Side-chain swaps in a nanobody against the LexA repressor of Blautia

The starting design is a nanobody of 113 residues, modelled against the LexA repressor of Blautia, or possibly one domain of it.

Target sequence: MKTEPTKRQMDVYNFIVAYITKNMYSPSVRDICKAIGINSTSAVWVHLEALKRWGLIDYQPAQTRSIVLKGYKLVKE

Starting nanobody: QVQLQESGGGLVQPGGSLRLSCAASGTIVSLVSMGWYRQAPGKERELVASIFINGNPLYAESVEGRFTISRDNVKNTLYLQMNSLKPEDTAMYYCRDHIYDSWGQGTQVTVSS

Folding the sequences together gives this model.
Amino acid sequence: MKTEPTKRQMDVYNFIVAYITKNMYSPSVRDICKAIGINSTSAVWVHLEALKRWGLIDYQPAQTRSIVLKGYKLVKE
Amino acid sequence: QVQLQESGGGLVQPGGSLRLSCAASGTIVSLVSMGWYRQAPGKERELVASIFINGNPLYAESVEGRFTISRDNVKNTLYLQMNSLKPEDTAMYYCRDHIYDSWGQGTQVTVSS
């Protein structure tokens, strides 16, 4: 479901999409901190929880590099 | 420097097909991750399909089963075969090299009766 997240939340989301499409794996919270220019991992967690609530991502808080994009399907060839 | 040139867009009736092409230079399509994105008026640009270096594709659920991403290493070109087109597929479509973060200029796809 596409909704209207904040501009900052969309910046984080777009970085996650770019990272996964480039690297084939999830960014870490530290990767997001560096990309968005935020020195606090707590602030990044707030954004990730908001994006999960919007239905754009899922993740496991206790696992590094666990972010997945909702609404996409990998086709294994 | 990477240059990407899209072509193949146009006006098509619902249920029709189009094949988009993205001719690349300055990169080798089989050695990078690439993707197709689209942007409809008033909406954010969204990923439609990606093809990873290993050849496995990723599709938005809204297009899975209707669109096929592929690449031709001889022509150094990325393709998007679009079947069973719907009015909601109307958008400007962009090719992107995910490694060098380069975009093409876009090609318009309009699905209207």
């Amino acid at each position: 479901m596409k909704t209207e997240p904040t501009k900052r939340q969309m910046d984080v989301y777009n970085f996650i999409v770019a990272y996964i499409t480039k690297n084939m794996y999830s960014p870490s919270v530290r990767d997001i901190c560096k990309a968005i220019g935020i020195n606090s991992t707590s602030a990044v967690w707030v954004h990730l929880e908001a994006l999960k609530r919007w239905g754009l991502i899922d993740y496991q808080p206790a696992q590094t590099r666990s972010i997945v994009l909702k609404g996409y399907k990998l086709v294994k060839e | 420097q990477v240059q990407l040139q899209e072509s193949g867009g146009g006006l098509v009736q619902p249920g029709g097909s189009l094949r988009l092409s993205c001719a690349a230079s300055g990169t080798i399509v089989s050695l990078v991750s690439m993707g197709w994105y689209r942007q409809a008026p008033g909406k954010e640009r969204e990923l439609v399909a990606s093809i990873f270096i290993n050849g496995n594709p990723l599709y938005a659920e809204s297009v899975e089963g209707r669109f096929t991403i592929s690449r031709d290493n001889v022509k150094n070109t990325l393709y998007l075969q679009m079947n069973s087109l719907k009015p909601e597929d109307t958008a400007m479509y962009y090719c992107r090299d995910h490694i060098y973060d380069s975009w093409g200029q876009g090609t318009q796809v309009t699905v209207s009766s």

Residues are numbered sequentially along each chain, not by an antibody scheme. Nothing here is measured in the laboratory: structures and outcomes alike are computed predictions.

The nanobody lies against a helix and a strand of the target. Binder P57, Y59 and E61 make backbone hydrogen bonds with target V75, K73 and G71, respectively, while binder L58 rests against target Y72, K73 and L74. Binder S33 and H98 hydrogen-bond to the backbone of T21 in the target helix, and binder F52 bridges the two regions, touching target T21, M24 and L74. Each step alters the best design so far, called the template, and is compared with it.

1. Carrying N to T at position 56, the binder is predicted to be about unchanged in binding. In CDR2, N56 hydrogen-bonds to the backbone of target E77, whereas threonine only grazes target L74 and V75. The bond appears dispensable, and the template keeps N56.

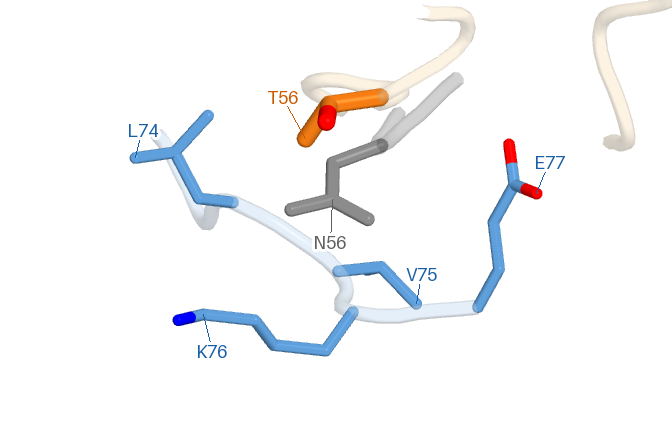
N to T at binder position 56, with the old side chain in gray, the new one in orange and target L74, V75, K76 and E77 in blue. In every panel, a dashed line is a polar contact in that particular model; the text follows the consensus of the predictions, so the two can differ.

2. According to the prediction, the variant with S to L at position 50 binds worse than the template. This CDR2 serine lightly touches target T21, and with leucine the model cannot place the binder with confidence. There may be too little room beside the helix for a larger side chain. S50 stays.

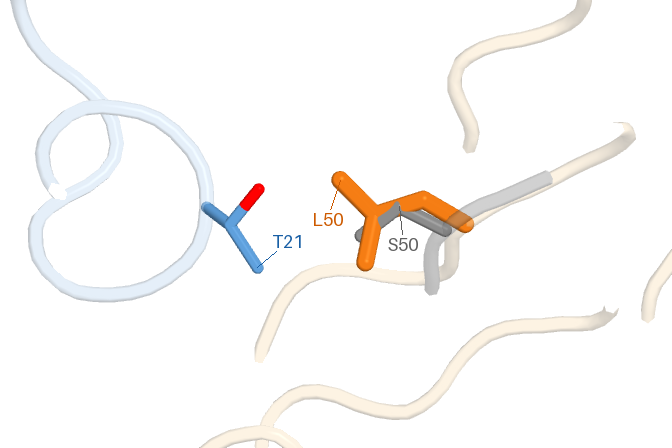
S to L at binder position 50, with target T21.

3. L to K at position 58, when placed in the template, shifts predicted binding unfavorably. The CDR2 leucine lies against target Y72, K73 and L74, but the lysine variant yields no reliable arrangement. A charge is probably unwelcome on this largely nonpolar stretch of strand, and the swap is dropped.

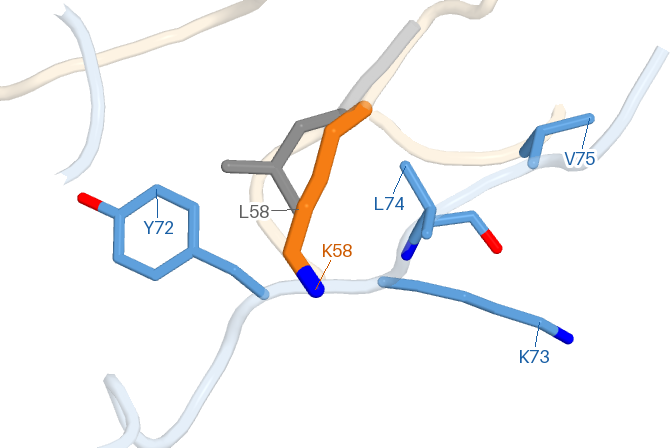
L to K at binder position 58, laid onto the earlier design's pose, with target Y72, K73, L74 and V75.

4. The variant with N to I at position 56 is expected to bind about as strongly as the template. Isoleucine gives up the hydrogen bond to target E77 and merely brushes target M24, L74 and V75. Such faint nonpolar contact seems to offer no advantage, so N56 remains.

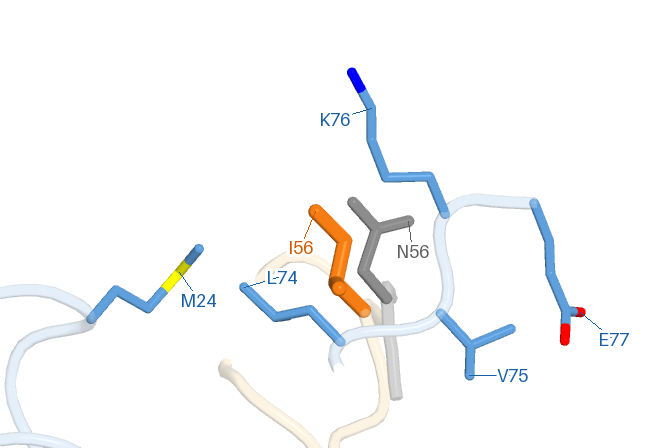
N to I at binder position 56, with target M24, L74, V75, K76 and E77.

5. With N to K at position 56, computed binding holds roughly steady. Lysine rests against target M24 instead of bonding to the backbone of E77. Polar, nonpolar and charged replacements all fare alike, suggesting that little depends on this side chain. The template is unaltered.

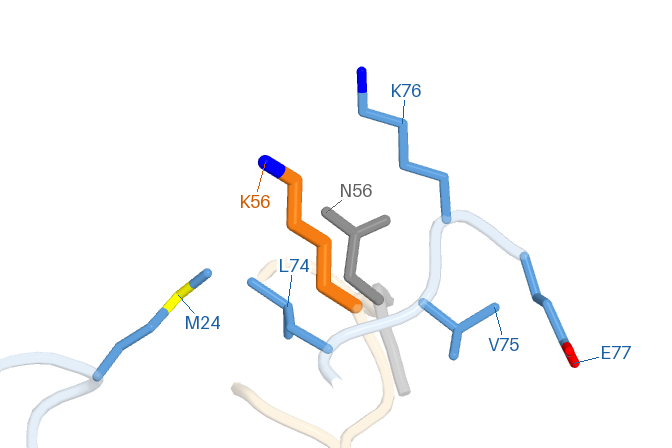
N to K at binder position 56, with target M24, L74, V75, K76 and E77.

6. Carrying H to F at position 98, the binder is improved in predicted binding. In CDR3, histidine touches target T21 and hydrogen-bonds to its backbone. Phenylalanine loses that bond but spreads across target A18, T21 and K22, and binder S33 also settles against T21. Broader nonpolar cover of the helix plausibly outweighs the lost bond. This variant becomes the template.

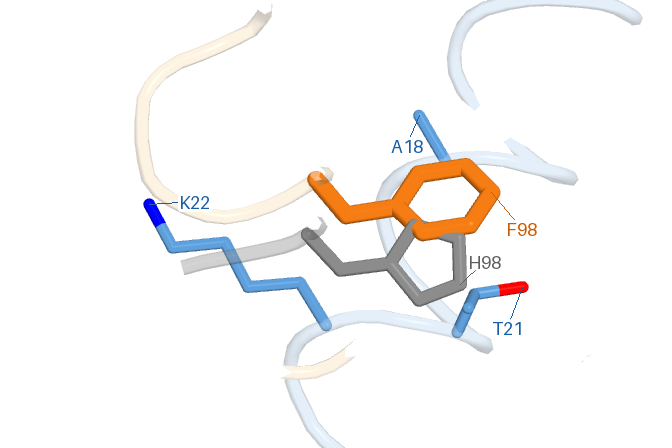
H to F at binder position 98, with target A18, T21 and K22.

7. The model has the variant with L to D at position 58 binding far worse than the template. Leucine's contacts with target Y72, K73 and L74 give way to an uncertain placement of the binder. Aspartate is short and costly to strip of water, and the failure of both charges suggests a need for nonpolar contact here. L58 is retained.

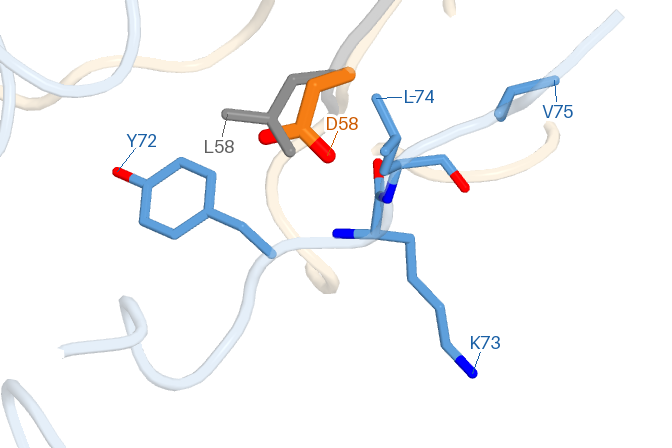
L to D at binder position 58, laid onto the earlier design's pose, with target Y72, K73, L74 and V75.

8. P to S at position 57 shifts predicted binding favorably, and by a large margin. Serine preserves this CDR2 residue's backbone hydrogen bond with target V75 but loses proline's packing against it, while binder E44, in the framework, gains contact with target M10. These contacts do not readily explain so large a gain. Removing the proline ring may let the backbone fit the target strand more comfortably. S57 joins F98 in the template.

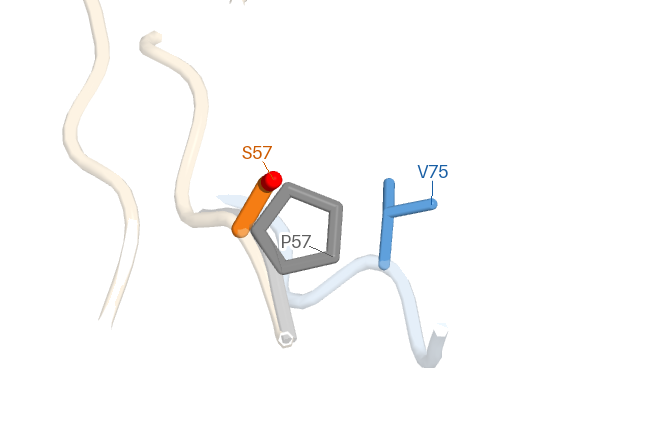
P to S at binder position 57, with target V75.

9. The variant with S to F at position 50 is expected to bind much less strongly. Serine now sits snugly against target T21, and with phenylalanine no dependable complex emerges. As with leucine, crowding is the likely cause, and the bulkier residue carries the greater penalty. The template keeps S50.

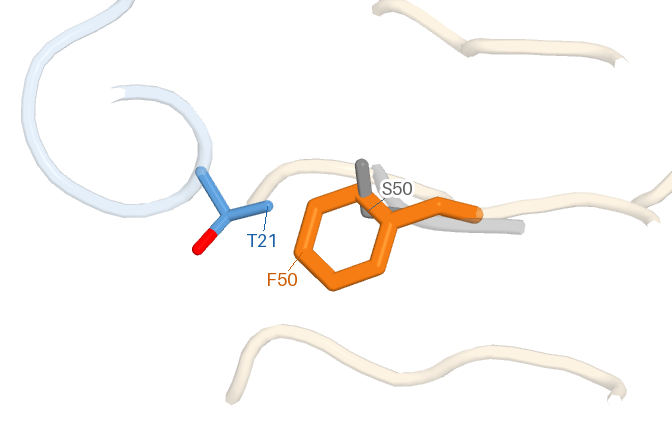
S to F at binder position 50, with target T21.

10. With G to K at position 55, modelled binding stays about level. This CDR2 glycine hardly reaches target E77, whereas lysine lies against it. The opposite charges bring no evident benefit, perhaps because the end of the target chain is exposed to water. The swap is not kept.

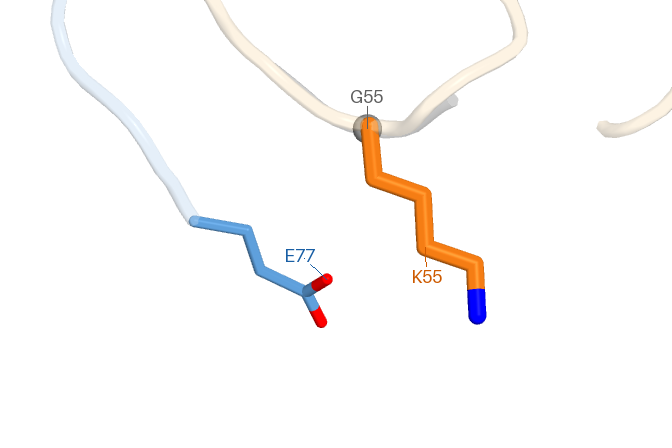
G to K at binder position 55, with target E77.

11. Carrying F to K at position 52, the binder is severely impaired in predicted binding. The CDR2 phenylalanine spans target T21, M24 and L74, but lysine retains only M24. A flexible, charged chain apparently cannot replace a ring that links helix and strand. F52 stays.

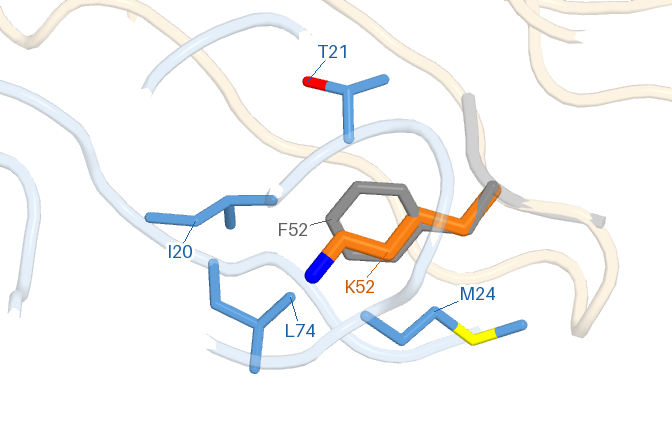
F to K at binder position 52, with target I20, T21, M24 and L74.

12. According to the prediction, the variant with L to F at position 58 binds worse than the template. Leucine at this stage contacts target Y72 and L74. Phenylalanine keeps L74 and reaches target I20, L69 and K73, but loses Y72. Shape therefore seems to matter alongside nonpolar character, and the wider reach does not compensate. L58 remains.

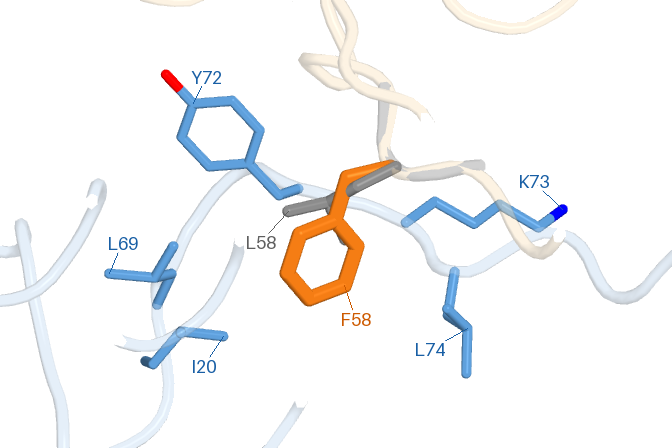
L to F at binder position 58, with target I20, L69, Y72, K73 and L74.

13. I to Y at position 99 leaves predicted binding about where it was. Both side chains at this CDR3 position lean on target K22, and the ring finds no additional partner. Either can presumably cover the hydrocarbon part of the lysine. The template retains I99.

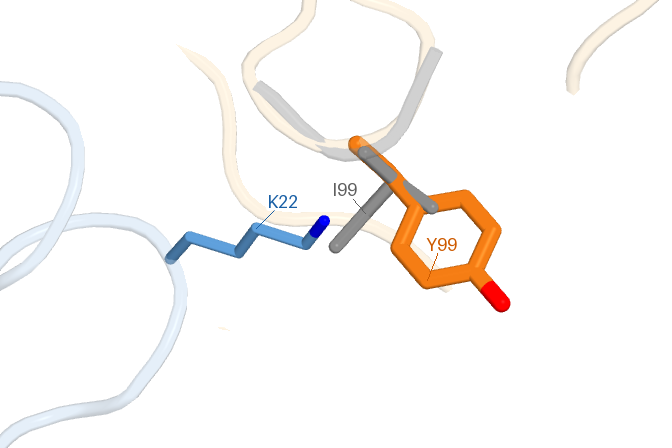
I to Y at binder position 99, with target K22.

14. The variant with F to I at position 52 is computed to bind far less strongly. Isoleucine keeps target M24 but loses T21 and L74. Nearby, binder N54 leaves M24, and binder S33 loses its packing on T21 and moves its hydrogen bond from the backbone of T21 to that of target K22. Being nonpolar is evidently insufficient, probably because isoleucine lacks the ring's reach. The swap is discarded.

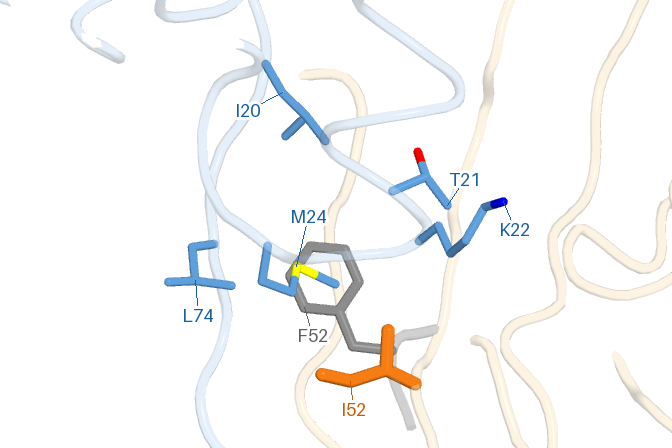
F to I at binder position 52, with target I20, T21, K22, M24 and L74.

15. With L to S at position 31 and S to P at position 33 together, predicted binding improves over the template. Both lie in CDR1, where position 31 makes no consistent target contact before or after. At position 33, serine touches target T21 and hydrogen-bonds to its backbone, while proline forgoes the bond and rests on both T21 and K22. Wider packing or a stiffer loop could help, but neither swap is tested alone, so the credit cannot be divided. Both enter the template.

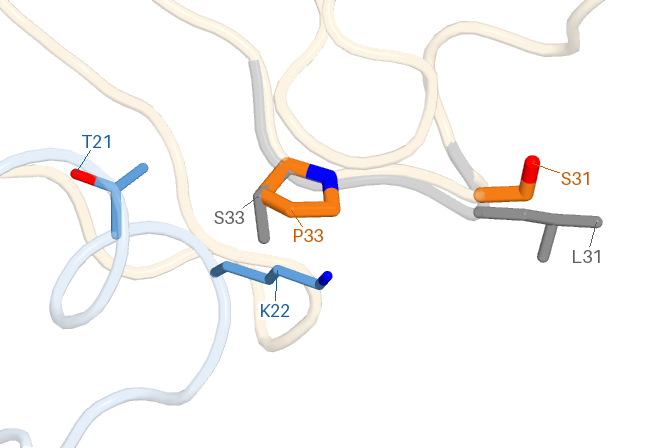
L to S at binder position 31 and S to P at position 33, with target T21 and K22.

16. Carrying F to Y at position 52, the binder is greatly impaired in modelled binding. Tyrosine holds target T21 and M24 but loses L74, and binder S50 loses both its hydrogen bond and its packing with T21. The added hydroxyl may keep the ring from seating properly. All three replacements at this position lose L74, which points to a close fit for phenylalanine. F52 is kept.

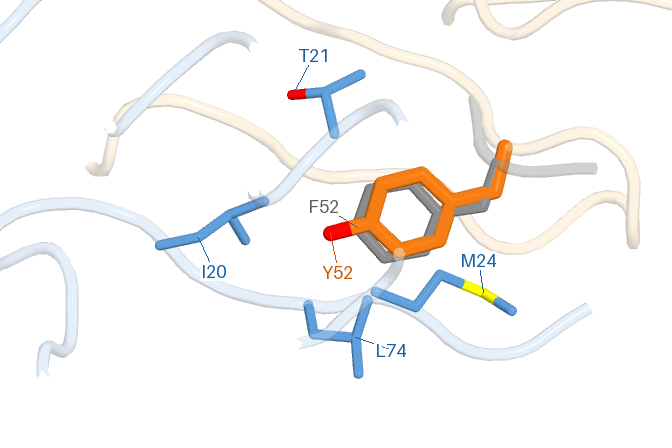
F to Y at binder position 52, with target I20, T21, M24 and L74.

The best design overall is the template from step 15, which carries S31, P33, S57 and F98. Its interface is modelled with confidence, and it is predicted to bind far better than the starting nanobody.

Final nanobody: QVQLQESGGGLVQPGGSLRLSCAASGTIVSSVPMGWYRQAPGKERELVASIFINGNSLYAESVEGRFTISRDNVKNTLYLQMNSLKPEDTAMYYCRDFIYDSWGQGTQVTVSS

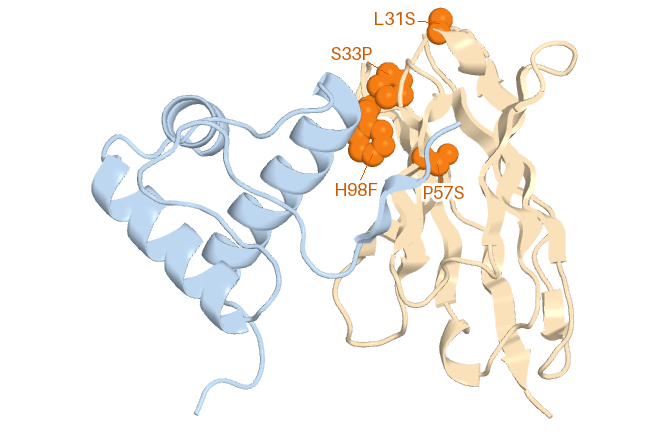
The whole final complex, with the target in pale blue, the binder in pale orange and the side chains that differ from the start as orange spheres.

The predictions favor a binder that pairs with the target strand while covering the adjacent helix. Along the strand, binder S57, Y59 and E61 make backbone hydrogen bonds with target V75, K73 and G71, and serine is much preferred to proline at position 57. The binder's framework adds packing from L47 on target V17 and Y72 and a salt bridge from E64 to target K73, although no swap tests these contacts. Over the helix, the predictions favor phenylalanine at binder position 98, against target A18 and T21, and the combination of S31 and P33.

Three binder positions appear especially demanding. Position 52 needs phenylalanine across target T21, M24 and L74, position 58 suits leucine against target Y72 and L74, and position 50 calls for a small serine beside target T21. Positions 55, 56 and 99 accept the swaps tried without predicted gain. The changes to avoid are added bulk at position 50, a charge or a phenyl ring at position 58, and even a close substitute such as tyrosine at position 52.